Mutating a minibinder against a DUF1508 domain-containing protein

The target, a DUF1508 domain-containing protein or one domain of it: MHVFAVCYRDKDGFFQYSVDAKGRVLTCETHDAALASMCDQIDYRESLLAGEPKYKVVPKRKFGIIRSSDIVRDGIEYKIPEYEKERVRRELNTICVRKVRILG

The starting minibinder, 77 residues long: RRTYYDVSADGAFVRFRVDDDVVRVRVIRGDLISSTELSKAQSREFIARLASPDRRFEFAFQVDDQDILVYFEIDDD

Backbone model:
Amino acid sequence: MHVFAVCYRDKDGFFQYSVDAKGRVLTCETHDAALASMCDQIDYRESLLAGEPKYKVVPKRKFGIIRSSDIVRDGIEYKIPEYEKERVRRELNTICVRKVRILG
Amino acid sequence: RRTYYDVSADGAFVRFRVDDDVVRVRVIRGDLISSTELSKAQSREFIARLASPDRRFEFAFQVDDQDILVYFEIDDD
């Protein structure tokens, strides 16, 4: 019996399988379902590297009088520390779908 | 709100990701993964075609200097 799983390489070059919230290997019965899952995982990792923009409200001044407000960018907030970004980049660079044989 | 529309044809898997008024497309062909963000005009066109009653249409776009034509047949959920 064959199923499909999303995989990526660790720092030593071995394939690691993506797991669900319970730590079980995420398997899909079809190749397309696994590709959809891979796209979700790519989107997630890209968001971790991009971070979330921070915003602040800045008064609009015209002749020294505040008439309205602008929302402007005030940096980026990251959900992961800098040292984990290398792992995330490696996972993005090596992510793929593999056909997996289930025995028994 | 984020929505996905997936189609498979000719050895390729194509995902359209719609985030409000922005459409991003990811194309997977074997080990090759490509992506692009549609222009504002193309994004509006795609979203408008999704709103049509039959939701059956052809959509053309370019990724990595390749022209791609996709035929949609979308069932309601």

The site is a helical stretch of the target where L35, A36, M38, C39 and I42 form a largely nonpolar surface among the acidic D32, D40, D43 and E46. The binder meets it with beta strands. All structures and outcomes here are computed rather than measured, with each mutation's effect inferred from how a structure prediction rates the interface.

Each round starts from the best design so far, and its mutations are carried forward only if they improve on it.

Round 1. What would you expect A9R+R15Y+E37R to do to the strength of binding?

Result: Probably weaken it greatly. Binder R15, on the second strand, lies against target A36 and C39, hydrogen bonds to the A36 backbone and forms a salt bridge with target D40. Binder A9, in a loop, and E37, on the fourth strand, have no steady contacts. Tyrosine cannot form that salt bridge, but the variant cannot be placed reliably, and any of the three mutations could be responsible.

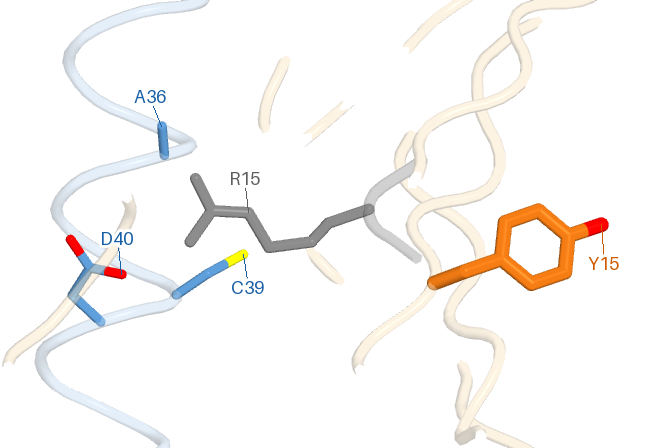
R15Y is laid onto the earlier pose beside target A36, C39 and D40, with the old side chain gray, the new one orange and target residues blue. Only one of the repeated predictions is pictured each time, with dashes for its possible hydrogen bonds; a bond that most other predictions lack is treated as absent in the text.

Round 2. Is D6F+R15Y+D19V favourable or unfavourable for binding?

Result: Strongly unfavourable, by prediction. Binder D6, on the first strand, only grazes target A36, and binder D19, on the second, makes no lasting contact. Both acids become hydrophobic as position 15 loses its charge, and no dependable bound structure emerges. R15Y again comes with other mutations, so its own effect is unknown.

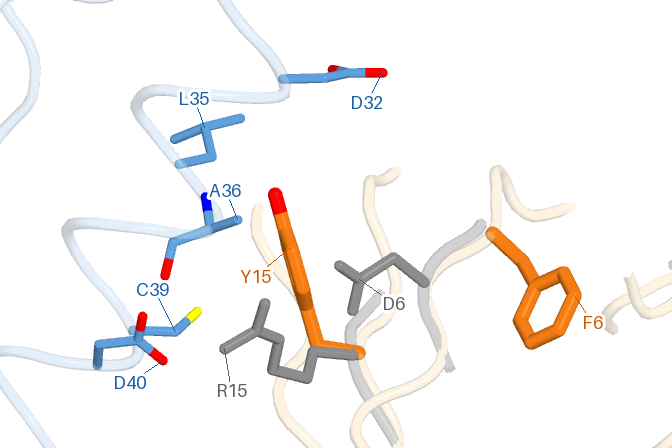
R15Y and D6F are laid onto the earlier pose beside target D32, L35, A36, C39 and D40.

Round 3. How would binding shift if the binder took on R26N?

Result: It would likely weaken sharply. From the third strand, binder R26 rests against target C39 and I42 and forms salt bridges with target D43 and E46. Arginine suits this spot, with a long stem for the nonpolar surface and a positive tip for the acids. Short, neutral asparagine presumably cannot do both jobs, and the binder's placement becomes uncertain.

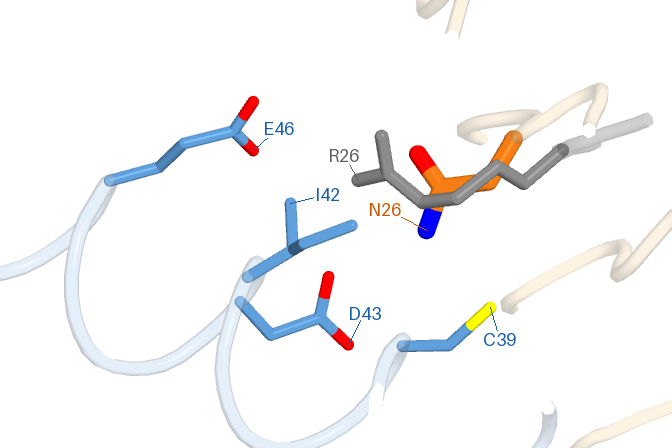
R26N is shown with target C39, I42, D43 and E46.

Round 4. If the best design so far acquires I28V, which way does binding move?

Result: Probably nowhere. Binder I28, on the third strand, touches target L35 and M38. Valine, one carbon smaller, keeps only M38, suggesting that this position's contact with L35 is dispensable. With no clear gain, the starting design stays.

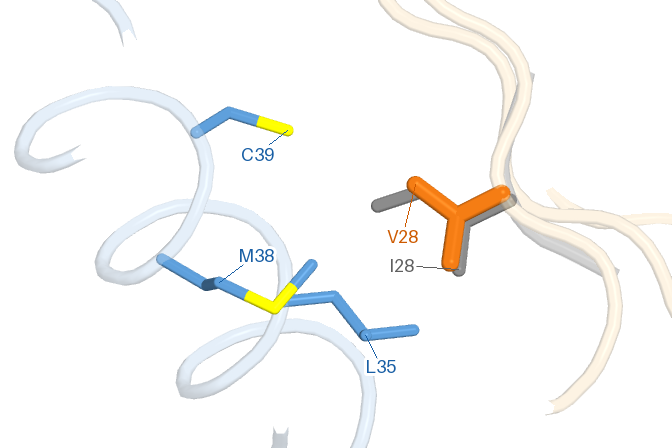
I28V is shown with target L35, M38 and C39.

Round 5. What, if anything, should R15Y+I33Q+E37P do to binding?

Result: Probably weaken it a great deal. Alongside the change at position 15, polar glutamine replaces binder I33, which leans on target M38. Binder E37 has no steady contact, but proline lacks a backbone NH and may disturb the fourth strand. The complex is too uncertain to separate these possibilities.

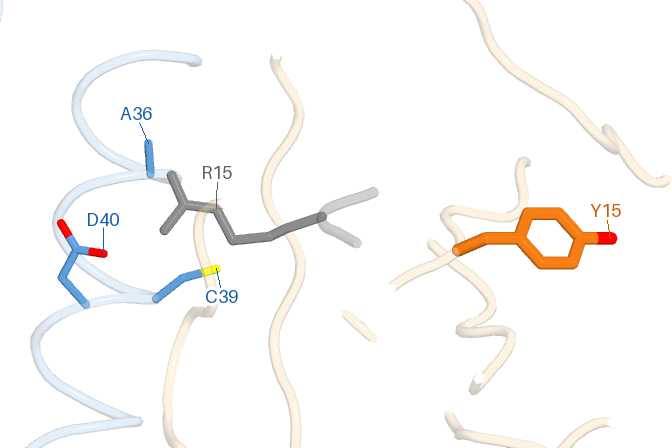
R15Y is laid onto the earlier pose beside target A36, C39 and D40.

Round 6. Would Y4W+D6R+I28N help or hinder binding?

Result: It is predicted to hinder it severely. On the first strand, binder Y4 only brushes target D40 and D43, as binder D6 does target A36. I28N puts a polar amide where a hydrocarbon met target L35 and M38. That is a plausible cost, though no mutation is isolated and no clear binding mode appears.

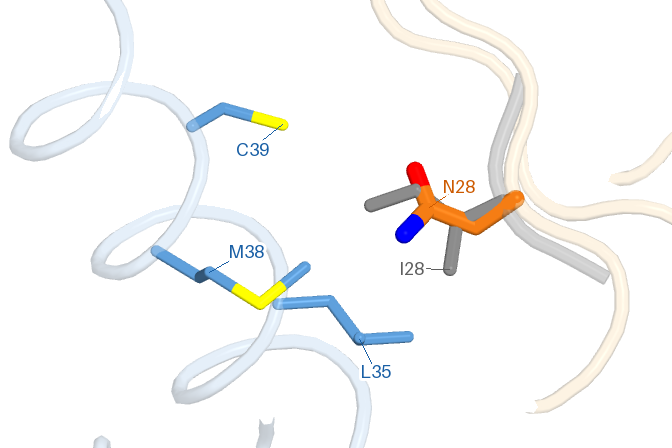
I28N is laid onto the earlier pose beside target L35, M38 and C39.

Round 7. How would binding respond to R26A?

Result: It would likely become far weaker. Alanine's methyl group cannot pair with target D43 and E46, and offers much less than arginine to target C39 and I42. The binder has no convincing placement, which suggests that it depends on those arginine contacts.

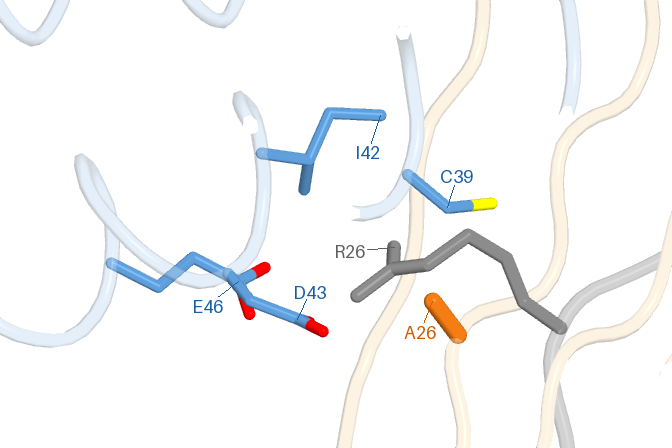
R26A is shown with target C39, I42, D43 and E46.

Round 8. Suppose the binder acquires D6F+F13R+D54E. Where does binding go?

Result: Far downward, most likely. Binder F13, on the second strand, spreads its ring over target D32, L35 and A36. Arginine might pair with D32 but is probably a poor cover for the nonpolar pair. With no trustworthy structure, the loss could also involve D6F at the interface edge or D54E in a loop that had no steady contact.

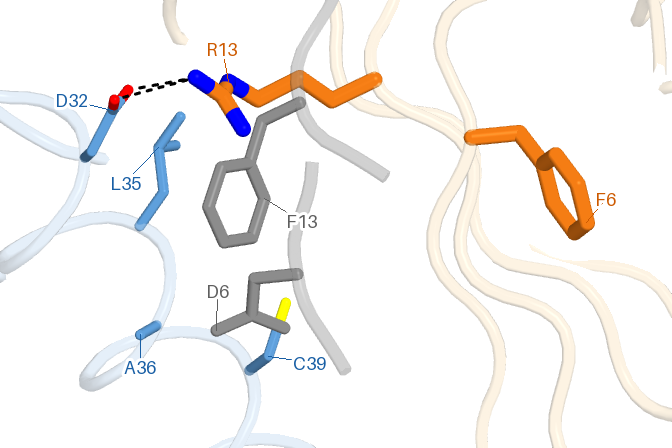
F13R and D6F are shown with target D32, L35, A36 and C39.

Round 9. What would you expect from V7R+I28V+I74L?

Result: Probably much stronger binding, and all three mutations are carried forward. Binder V28 again keeps target M38 and gives up L35. Binder positions 7, on the first strand, and 74, in a loop, have no steady contact before or after, while binder Y4 gains a hydrogen bond to target D43. Since I28V alone looks neutral, the gain presumably involves V7R, I74L or the combination. Extra positive charge may suit this acidic site, but the contacts do not explain so large a change.

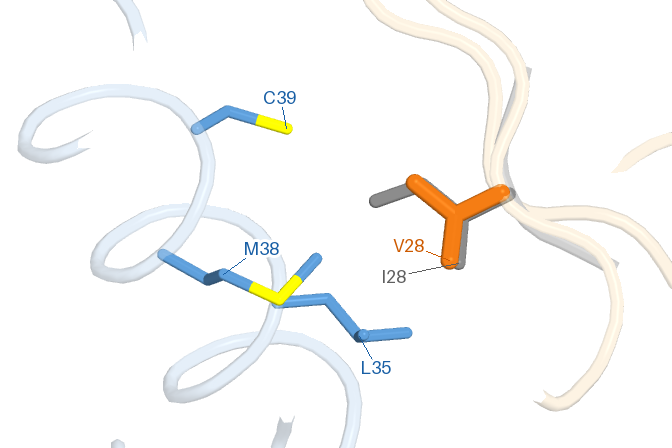
I28V is shown with target L35, M38 and C39.

Round 10. Is R26H favourable or unfavourable?

Result: Very unfavourable, as computed. Histidine still touches target C39 and I42, and both contacts and hydrogen bonds to target D43, but the salt bridges from this position to D43 and E46 vanish. Binder Y4 loses its bond to target D43, and binder F13 loses a contact with target C39. Binder R24 picks up a salt bridge to D43, apparently too little to compensate.

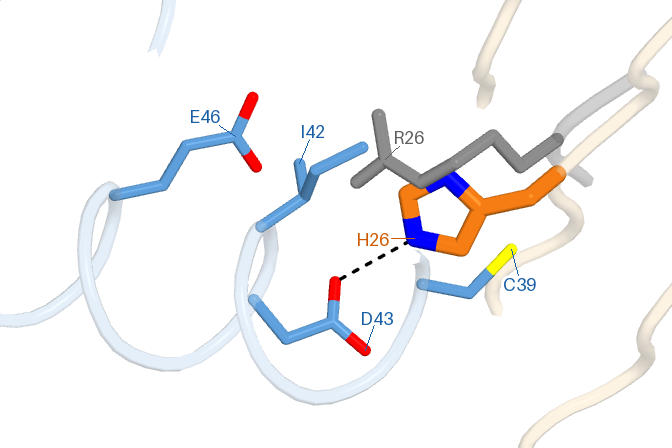
R26H is shown with target C39, I42, D43 and E46.

Round 11. How would binding shift with R15Y alone?

Result: It would probably strengthen, and the mutation is kept. Tyrosine retains target A36 and C39, and trades the salt bridge for packing against target D40 and hydrogen bonds to D40 and D43. Its ring and hydroxyl seem well matched to this mixed surface. Binder Y5 now lies against target D32 and A36, and binder R7 forms a salt bridge with D32, although the links from binder Y4 to target D43 and binder F13 to target C39 go. The losses in rounds 1, 2 and 5 may therefore reflect the accompanying mutations, or tyrosine may need the background from round 9.

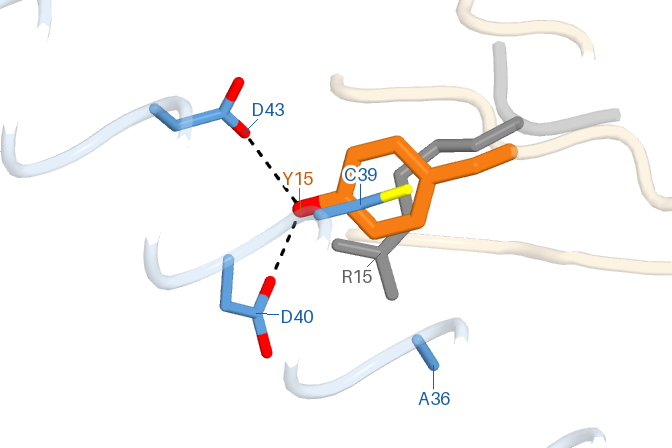
R15Y is shown with target A36, C39, D40 and D43.

Round 12. If the best design so far acquires Y5W+Y15S+R17D, which way does binding move?

Result: Steeply downward, most likely. Tryptophan adds bulk where binder Y5 meets target D32 and A36, and serine removes the ring covering target A36, C39 and D40. Binder R17, on the second strand, forms salt bridges with target D40 and D43, which aspartate would tend to repel. Any of these could explain why no reliable complex is found.

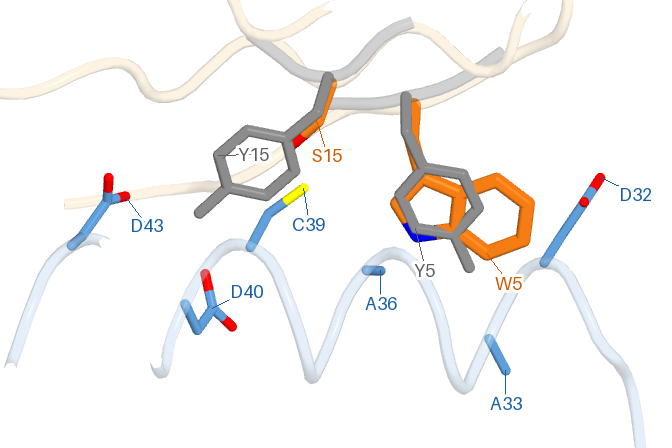
Y5W and Y15S are shown with target D32, A33, A36, C39, D40 and D43.

Round 13. What should R26Y do to the strength of binding?

Result: Probably reduce it greatly. A ring could in principle cover target C39 and I42, but tyrosine brings no positive charge for target D43 and E46. The binding mode is left unresolved, and size alone seems no substitute for arginine.

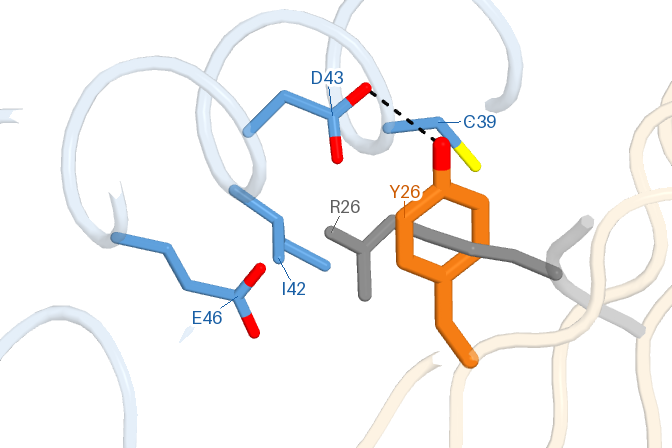
R26Y is shown with target C39, I42, D43 and E46.

Round 14. Does Y5E work for or against binding?

Result: Heavily against, in the prediction. Glutamate removes the first-strand ring that rests on target D32 and A36 and brings a negative charge near D32. Lost packing and repulsion are both plausible causes, but the variant's position is too doubtful to tell them apart.

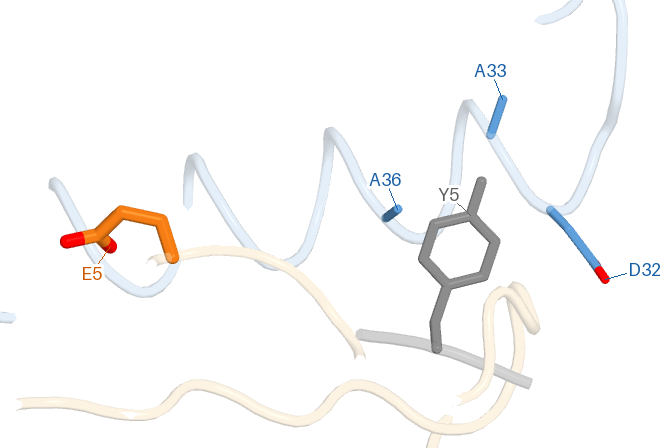
Y5E is laid onto the earlier pose beside target D32, A33 and A36.

Round 15. How would binding change if the binder took on R26T?

Result: It would likely weaken drastically. Threonine reaches only target C39, losing I42 and the salt bridges to D43 and E46. The binder shifts on the target, and its Y15 loses the hydrogen bond to target D43. This suggests that R26 also holds the rest of the sheet in position.

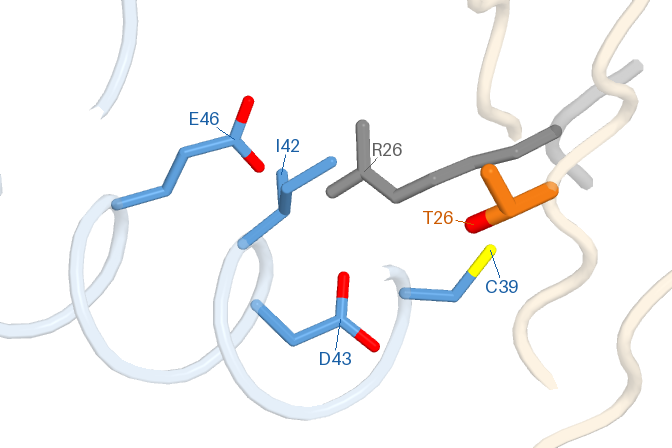
R26T is shown with target C39, I42, D43 and E46.

Round 16. With T3R+R26D+V28D added, which direction would binding take?

Result: Far downward, most likely. Binder T3, on the first strand, only skims target D40. R26D reverses the charge facing target D43 and E46, and V28D puts an acid where valine meets target M38. Both look mismatched, though no credible complex is predicted and their shares of the loss are unknown.

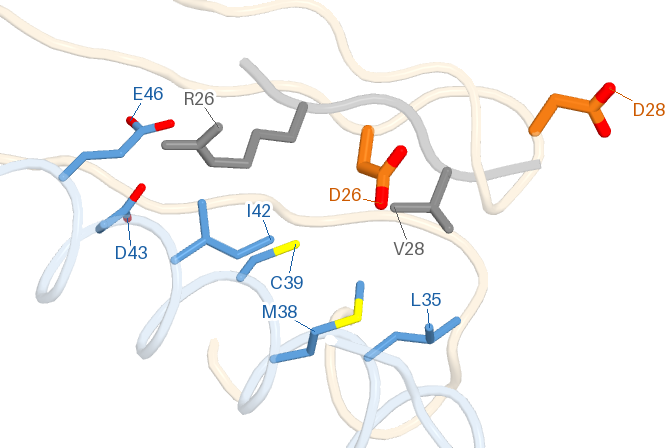
R26D and V28D are laid onto the earlier pose beside target L35, M38, C39, I42, D43 and E46.

The best design overall comes from round 11 and carries V7R+R15Y+I28V+I74L. Its interface is modelled with confidence, and it is predicted to bind far better than the start.

Its sequence: RRTYYDRSADGAFVYFRVDDDVVRVRVVRGDLISSTELSKAQSREFIARLASPDRRFEFAFQVDDQDILVYFELDDD

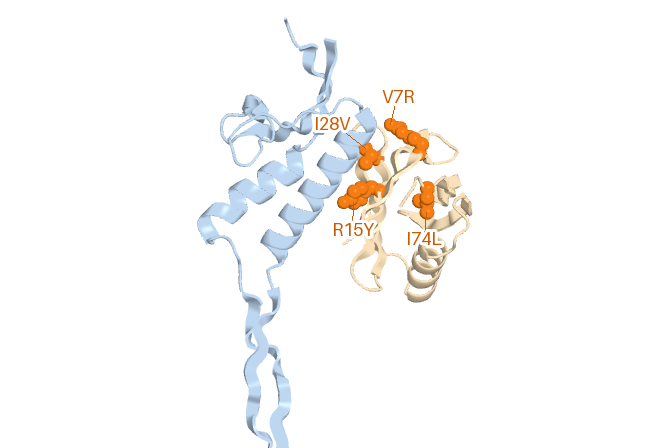
The whole final complex shows the target in pale blue and the binder in pale orange, with side chains that differ from the start as orange spheres.

What does this target want from a binder? The predictions favour a sheet that covers the nonpolar helix surface and offers positive charges or hydrogen bond donors to the surrounding acids. The clearest preference is arginine at binder position 26, spanning target C39, I42, D43 and E46. Asparagine, alanine, histidine, tyrosine and threonine there each fare far worse.

Tyrosine is favoured at binder position 15, at least in the later background, where it packs and hydrogen bonds at once. The binder's aromatic Y5 and F13 cover the area around target D32 and A36, while valine or isoleucine at 28 and isoleucine at 33 meet target M38. Binder R7 pairs with target D32, and binder R17 with target D40 and D43. Positions 7, 13, 17 and 33 are never changed alone, so their preferences are less certain.

The predictions argue against shortening or neutralising binder R26 and against replacing its Y5 with an acid. More tentatively, they discourage other acids facing the target's own, and polar side chains against target L35 and M38.